# Mutating a minibinder against a Roseobacteraceae peroxidase

The binder covers a patch of helices and loops on a peroxidase from Roseobacteraceae. The patch combines exposed hydrophobic side chains, several acidic residues and a long loop rich in glycine and proline. All structures and binding effects described here come from computation, not experiment.

Target sequence: MTNFVGLKQGSDLTDVLKLFPRNSEMLIRLLDGIMCSEGELSRGEREAIAAFISTHNTTPYCTFYHSLFAEVFAGPIEEINERIEPLLTYALSLRARNSDEIARTSKAAMDAGWSEGAVYEVVEVCGIFDFINTIVLAAGLEVPDGPMDSGLTLEGLERFYSDTADVLAT

Starting binder, 72 residues: MKDLEKFKRAQRSLIKKVIEAAKEGDPELDFLKKRLKFLYHMGFRLFPDYREELEKFFDKNSGPPLKEEILK

Computed backbone of the complex, before any changes:
Amino acid sequence: MTNFVGLKQGSDLTDVLKLFPRNSEMLIRLLDGIMCSEGELSRGEREAIAAFISTHNTTPYCTFYHSLFAEVFAGPIEEINERIEPLLTYALSLRARNSDEIARTSKAAMDAGWSEGAVYEVVEVCGIFDFINTIVLAAGLEVPDGPMDSGLTLEGLERFYSDTADVLAT
Amino acid sequence: MKDLEKFKRAQRSLIKKVIEAAKEGDPELDFLKKRLKFLYHMGFRLFPDYREELEKFFDKNSGPPLKEEILK
């Protein structure tokens, strides 16, 4: 059982957002922009950051999906995490709300070669996933048991967020 | 083929994590198994011509009980 009477066992995030549709399409359009728009970080790097933050927020539902997406787009998540390590350290400082550490780790990431644009993309991923993690935890969503729908394609994964927003718009 | 080889490395990495978690009694074992199950079934859909190749990764390193559980 989920934490909302209108949600059946095995409900996913889309089910929550359909049940409480106020602002839901706008939220997922923003998520799509943050994760999928062209920028300094790749989709796989953004998904790895999302999985990292979700792990620290004790949100296994989001950890599961975003680890999977990172691995599909960019390979072993451990390899991604090693490459982006200064950005993950920065993400932890944002989560801790520690101004001195935020300044220090921001500088360390840029000294390691990451642009200000990349650092700001981390801000966006951390912020949106704090919101998404909160929704998921509040709803009591569980990690899925079964395999995904048999119609899955790489193109479908590329459009995952925009397709979800389209569903919410109807 | 480039995406396939990257994907196979992700599968192998996750198999190793599951095996290590099982050896150490890691409380995350069931979560890691669910991730591995999903990654393998996704691989069968994303690379349908390579199902047999993708299944081979379980053979020596995972043992039959894990392979049965994940590919079920």
């Amino acid at each position: 059982m989920t934490n909302f009477v209108g949600l059946k066992q095995g409900s996913d995030l889309t089910d929550v957002l359909k049940l409480f549709p106020r602002n839901s399409e706008m939220l997922i359009r923003l998520l799509d922009g943050i994760m999928c728009s062209e920028g300094e970080l790749s989709r796989g790097e953004r998904e790895a950051i999302a999985a990292f933050i979700s792990t620290h927020n004790t949100t296994p539902y989001c950890t599961f999906y975003h680890s999977l997406f990172a691995e599909v787009f960019a390979g072993p998540i451990e390899e991604i995490n090693e490459r982006i390590e200064p950005l993950l350290t920065y993400a932890l400082s944002l989560r801790a709300r520690n101004s001195d550490e935020i300044a220090r780790t921001s500088k360390a990431a840029m000294d390691a070669g990451w642009s200000e644009g990349a650092v700001y993309e981390v801000v966006e991923v951390c912020g949106i996933f704090d919101f998404i993690n909160t929704i998921v935890l509040a709803a009591g969503l569980e990690v899925p048991d079964g395999p995904m729908d048999s119609g899955l394609t790489l193109e479908g994964l590329e459009r995952f967020y925009s397709d979800t927003a389209d569903v919410l718009a109807t | 083929m480039k995406d396939l080889e990257k994907f196979k490395r992700a599968q192998r990495s996750l198999i190793k994590k599951v095996i290590e978690a099982a050896k150490e009694g890691d409380p995350e074992l069931d979560f890691l198994k669910k991730r591995l199950k999903f990654l393998y079934h996704m691989g069968f859909r994303l690379f349908p011509d390579y199902r047999e190749e993708l299944e081979k990764f379980f053979d020596k390193n995972s043992g039959p009980p894990l392979k049965e559980e994940i590919l079920k």

The binder's helix 1 lies along target residues E71 to E79. Helix 2 crosses the target's F64 and L68 and follows the loop from V143 toward L154. Each variant is made from, and compared with, the best design so far, called the reference. Mutations are always in the binder.

## F7E, R9Q, R35L and R45I

It seems from the prediction that this variant binds far less strongly than the starting design. In the reference, F7 rests on the target's V72, R9 and R35 form salt bridges with its E79 and E71, and R45 hydrogen-bonds to its S150 backbone. The variant has no reliable pose, but removing three arginines and adding a glutamate plausibly suits an acidic surface poorly.

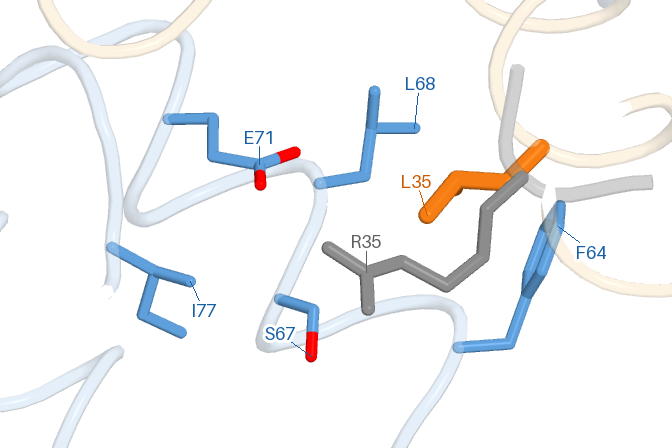
R35L near target F64, L68 and E71, with the variant laid onto the earlier pose; the old side chain is gray, the new one orange and target residues blue. Here and below, any dashes link polar atoms that lie close in one sampled model; the text goes by what most predictions agree on, which may be fewer bonds.

## E55K

Introducing E55K increases the binder's predicted affinity. Position 55, in helix 3, makes no lasting target contact with either side chain. Elsewhere, the binder's D3 gains the target's L154, while its K6 leaves G75. These shifts do not explain the gain, although a more positive binder may suit the acidic patch. E55K is carried forward.

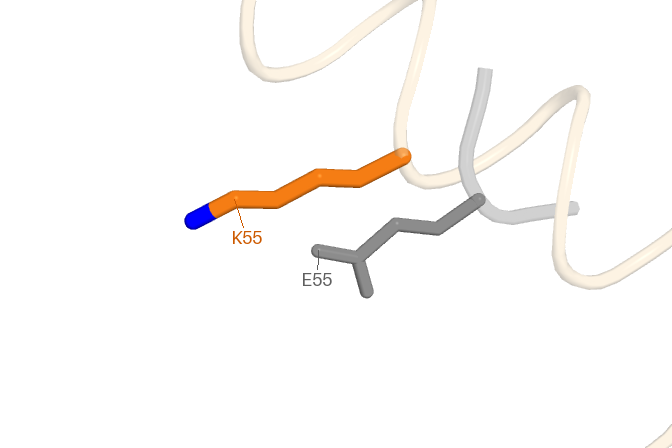
E55K, with no target residue close enough to be drawn.

## S13A, K33R, F38S and R45D

Here is the call for this set: predicted binding is up. In helix 1, A13 keeps serine's contact with the target's P76 but gives up its hydrogen bond to E78. In helix 2, F38 spans the target's F64, L68 and much of the P144 to M148 stretch, whereas S38 touches only F64. D45 trades arginine's hydrogen bond to the target's S150 backbone for one to G151. Position 33 stays out of contact.

Smaller side chains may let helix 2 settle differently, but no single mutation can take the credit. All four join E55K in the new reference.

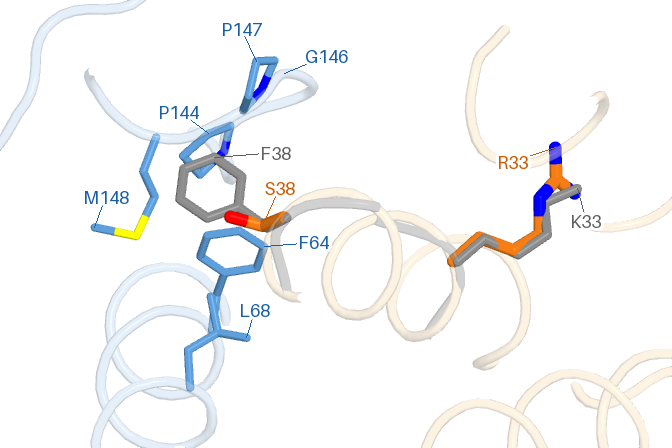
F38S and K33R, with target F64, L68, P144 and G146 to M148.

## F7R

The F7R variant is expected to leave the binder far less able to bind. Arginine in helix 1 still touches the target's V72 and also reaches L154, but the binder's K6 and D45 lose their hydrogen bonds to the target backbone. A flexible, charged side chain is probably a poor substitute for an aromatic ring on this hydrophobic spot.

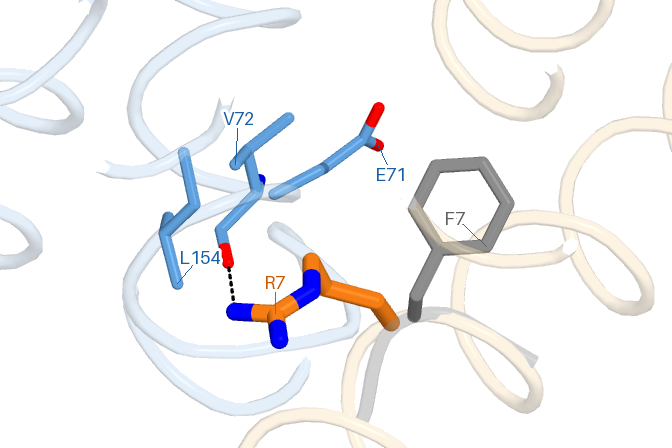
F7R beside target E71, V72 and L154.

## L14H, K17R, H41W and D45Y

This variant seems, in the model, to bind much less strongly than the reference. Where L14 only grazes the target's E71, H14 hydrogen-bonds to it. R17 preserves the salt bridge to E78, and W41 stays on P147. Y45 lies against the target's S150 and L152 without aspartate's bond to G151. The binder's K6, A10 and A13 all lose contacts, suggesting that the new side chains disturb the seating of helix 1.

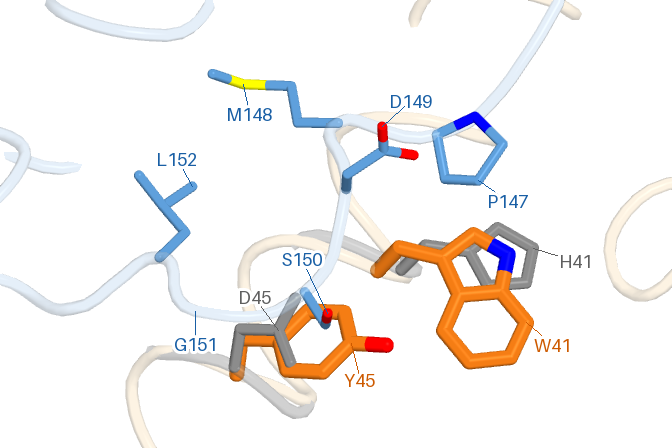
D45Y and H41W along target residues P147 to L152.

## K6L, H41Y, M42L and L46R

Introducing these mutations decreases predicted affinity. L6 lacks lysine's hydrogen bond to the target's F73 backbone. R46 keeps the target's V72 but loses T153 and L154, placing a charge where leucine offers a nonpolar surface. Y41 stays on P147, and L42 adds L152 to methionine's contacts. The losses at binder positions 6 and 46 are plausible causes, though neither is isolated.

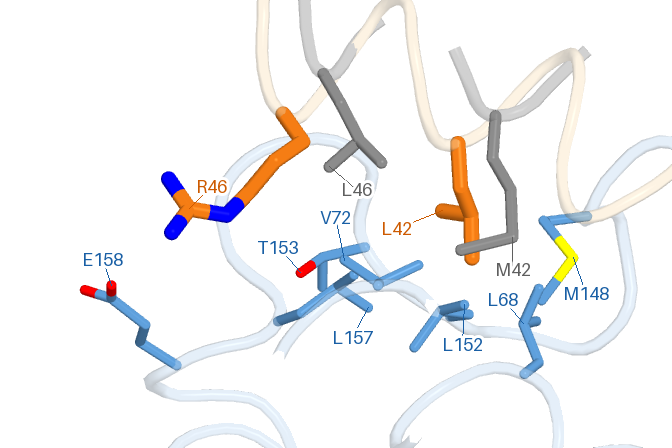
L46R and M42L near target L68, V72, M148, L152 and T153.

## D3N, K6I, A13Y and S38E

The computed call for this set is that binding is sharply down. No dependable pose emerges. In the reference, D3 touches the target's L154, K6 bonds to its F73 backbone, and the small A13 and S38 sit against its P76 and F64. Isoleucine cannot make lysine's side-chain hydrogen bond, tyrosine may crowd the proline, and glutamate would bring charge to an aromatic surface.

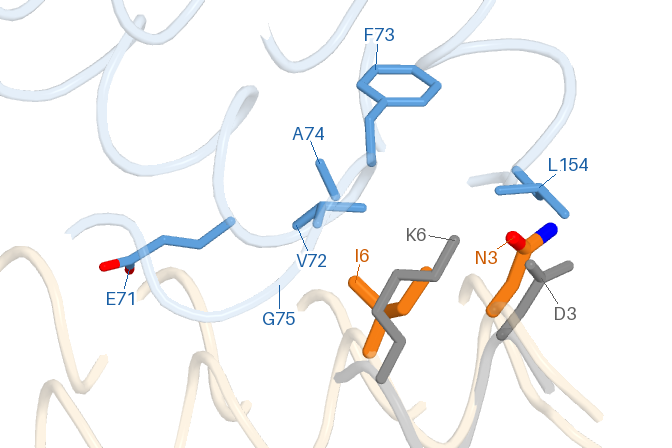
K6I and D3N near target E71 to G75 and L154.

## H41Y

The H41Y variant is predicted to leave the binder about as able to bind as before. Tyrosine in helix 2 meets the target's P147 just as histidine does, so either ring appears to serve. The binder's K37 gains a salt bridge to the target's D145, with no clear benefit. The reference keeps H41.

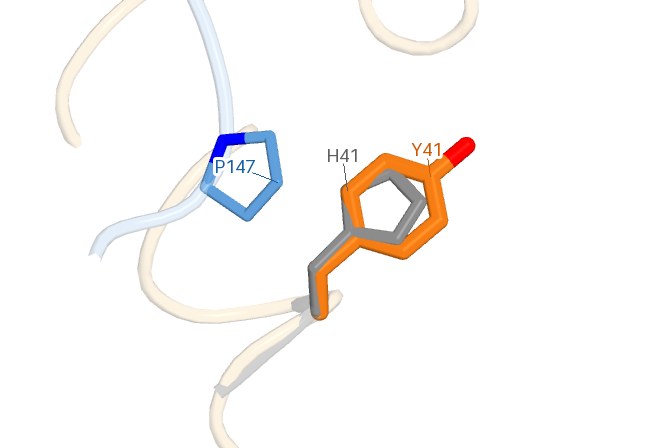
H41Y beside target P147.

## F31V, R35E, L39D and D45E

It seems that this variant binds far more weakly in the model, which cannot place it with any certainty. In the reference, F31 covers the target's P60, T63, F64 and V143, L39 meets L68, R35 pairs with E71, and D45 bonds to G151. Valine offers less surface, D39 puts charge against a leucine, and E35 would face a like charge. Any of these could outweigh the milder D45E.

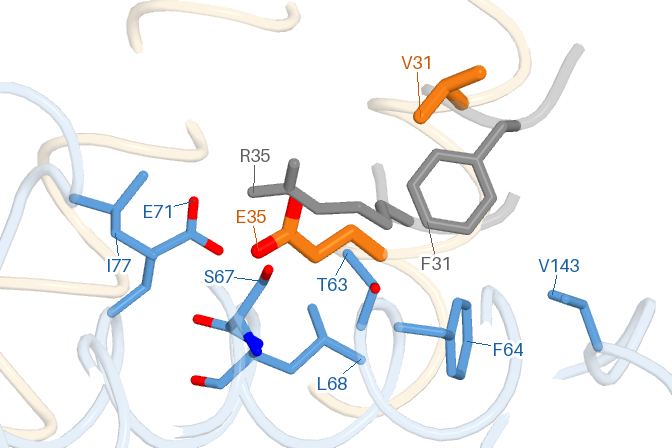
R35E and F31V near target F64, E71 and V143, with the variant laid onto the earlier pose.

## K6E, R9T, K34R and L46Q

Introducing this set greatly decreases predicted affinity. E6 loses lysine's hold on the target's F73 to G75, and T9 touches P76 without arginine's salt bridge to E79. Position 34 shifts from the target's D145 to F64, while Q46 retains only L154. The binder's F7 also leaves V72. Helix 1 appears to lose both polar and hydrophobic anchoring.

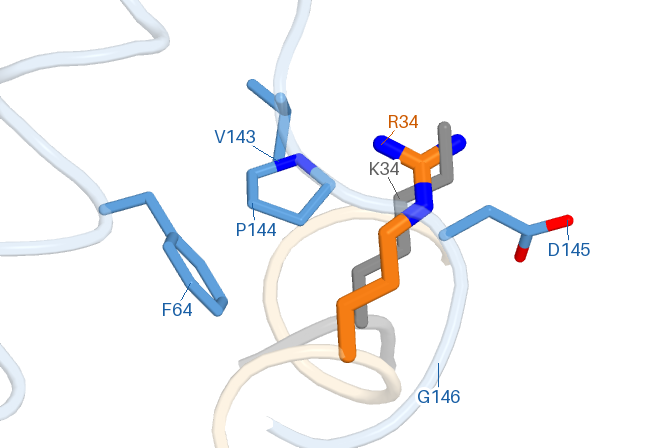
K34R near target F64 and V143 to G146.

## A10L, A13I, R35N and K37R

For these mutations, the call is that predicted binding is far down. The variant's position on the target is unresolved. In the reference, A10 and A13 lie close against the target's P76, with A10 also meeting E71 and G75, so larger side chains may not fit. N35 cannot replace arginine's salt bridge to E71. Whether R37 keeps lysine's bond to the target's D145 backbone is unknown.

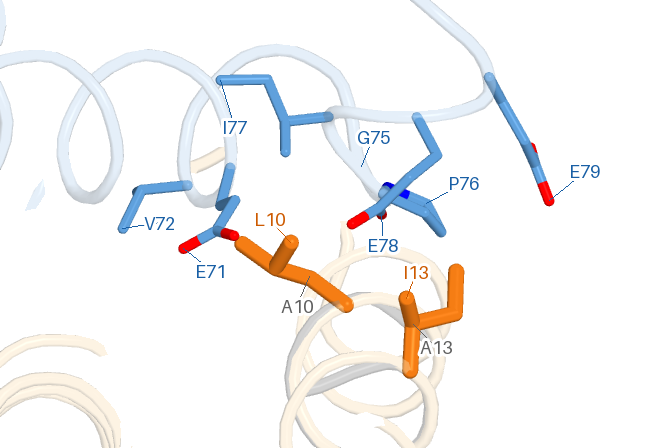
A10L and A13I near target E71, G75, P76 and E78, with the variant laid onto the earlier pose.

## K37E, L39M, D45P and L46F

This variant is expected to be much less able to bind. E37 touches the target's P147 instead of bonding to the D145 backbone, and M39 adds E71 to leucine's L68 contact. P45 loses steady contact with the target, and proline may also distort helix 2. F46 keeps the target's L154 but not V72 or T153, hinting that shape matters here as well as hydrophobicity.

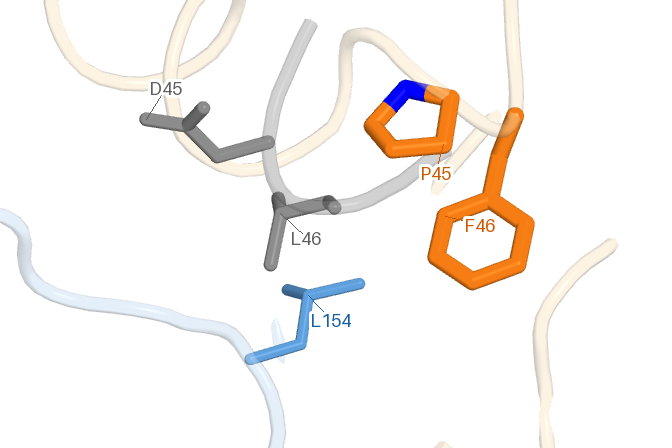
L46F and D45P with target L154, with the old binder laid onto the new pose.

## A10V, F31I, S38A and L46A

The prediction suggests that this variant binds less strongly than the reference. V10 loses the target's P76, I31 loses T63 and V143, and A46 holds only L154. A38 touches F64 as serine does. The smaller side chains at binder positions 31 and 46 probably leave hydrophobic surface uncovered.

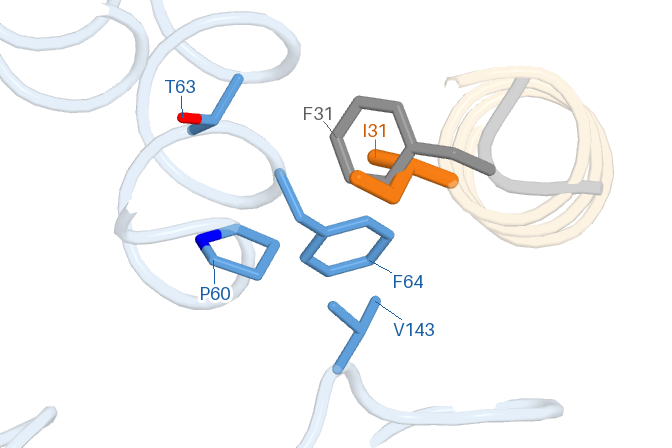
F31I beside target P60, T63, F64 and V143.

## M42I

Introducing M42I leaves predicted affinity essentially unchanged. In helix 2, isoleucine keeps the target's L68 and exchanges M148 for L152, one hydrophobic partner for another. The binder's L39 gains E71, while its F7 loses V72, so the shifts may offset each other. The reference keeps M42.

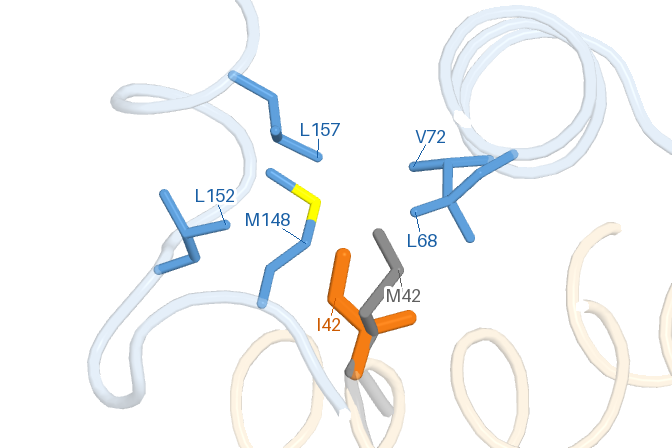
M42I among target L68, V72, M148, L152 and L157.

## F7I

Here is the computed call for F7I: binding is down. Isoleucine still meets the target's V72, but the binder's L46 no longer does, and its K6 and D45 lose their backbone hydrogen bonds. New contacts from K34, K37 and S38 in the binder do not compensate. The drop is milder than with F7R, suggesting that hydrophobicity helps and that the ring's size or shape adds something more.

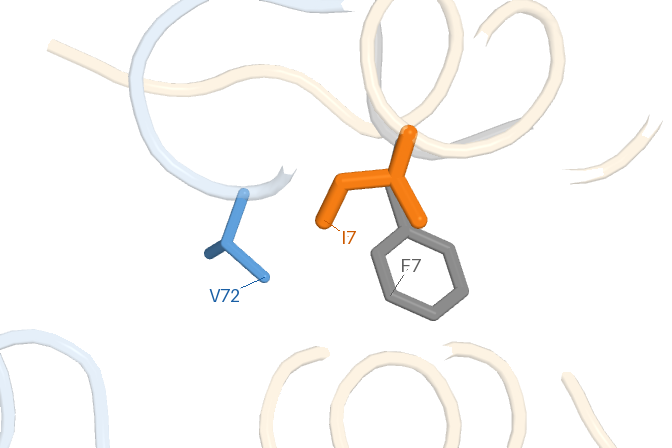
F7I beside target V72.

## K6W, F7M, R9N and L46Y

This set is predicted to leave the binder far less able to bind. W6 spreads over the target's V72 to G75 but loses lysine's hydrogen bond. M7 stays on V72, N9 keeps P76 without the E79 salt bridge, and Y46 has none of leucine's steady contacts. Tryptophan's broader reach apparently cannot make up for the other changes.

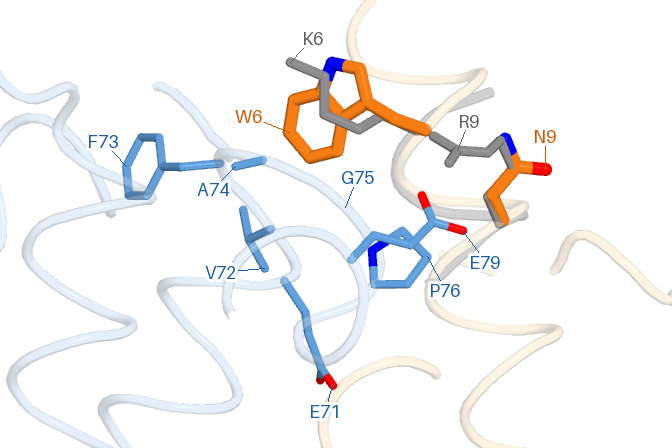
K6W and R9N along target E71 to P76 and E79.

## What the target wants from a binder

The best design carries S13A, K33R, F38S, R45D and E55K. It is predicted to bind better than the starting design, with a confidently modelled interface.

Final binder: MKDLEKFKRAQRALIKKVIEAAKEGDPELDFLRKRLKSLYHMGFDLFPDYREELKKFFDKNSGPPLKEEILK

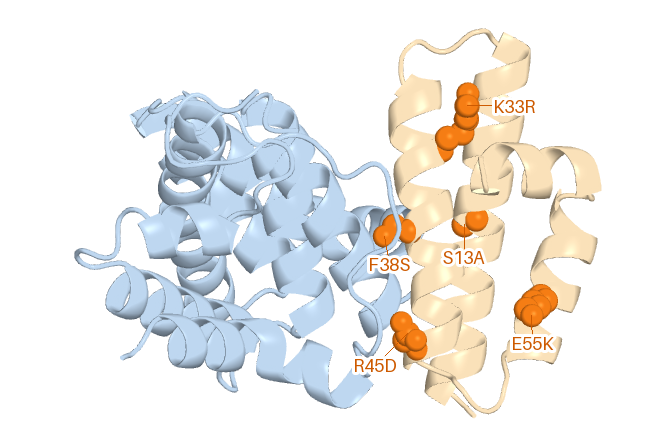
The final complex, with the target pale blue, the binder pale orange and side chains that differ from the start as orange spheres.

The predictions favor phenylalanine at binder position 7, against the target's V72; single mutations give this the most direct support. They also show tolerance for histidine or tyrosine at 41 and methionine or isoleucine at 42, and favor lysine over glutamate at 55, away from the interface.

The other preferences rest on combined mutations and are less certain. Hydrophobic coverage comes from the binder's F31 around the target's F64, L39 on L68, and L46 between V72 and L154. The binder's R9, K17 and R35 pair with the target's E79, E78 and E71, while its K6, K37 and D45 hydrogen-bond to the target backbone. Small side chains appear to suit binder positions 10 and 13, and suffice at 38.

The predictions argue against charge on the hydrophobic contacts, bulk facing the target's P76, proline at binder position 45, and removing the basic side chains that pair with the target's glutamates.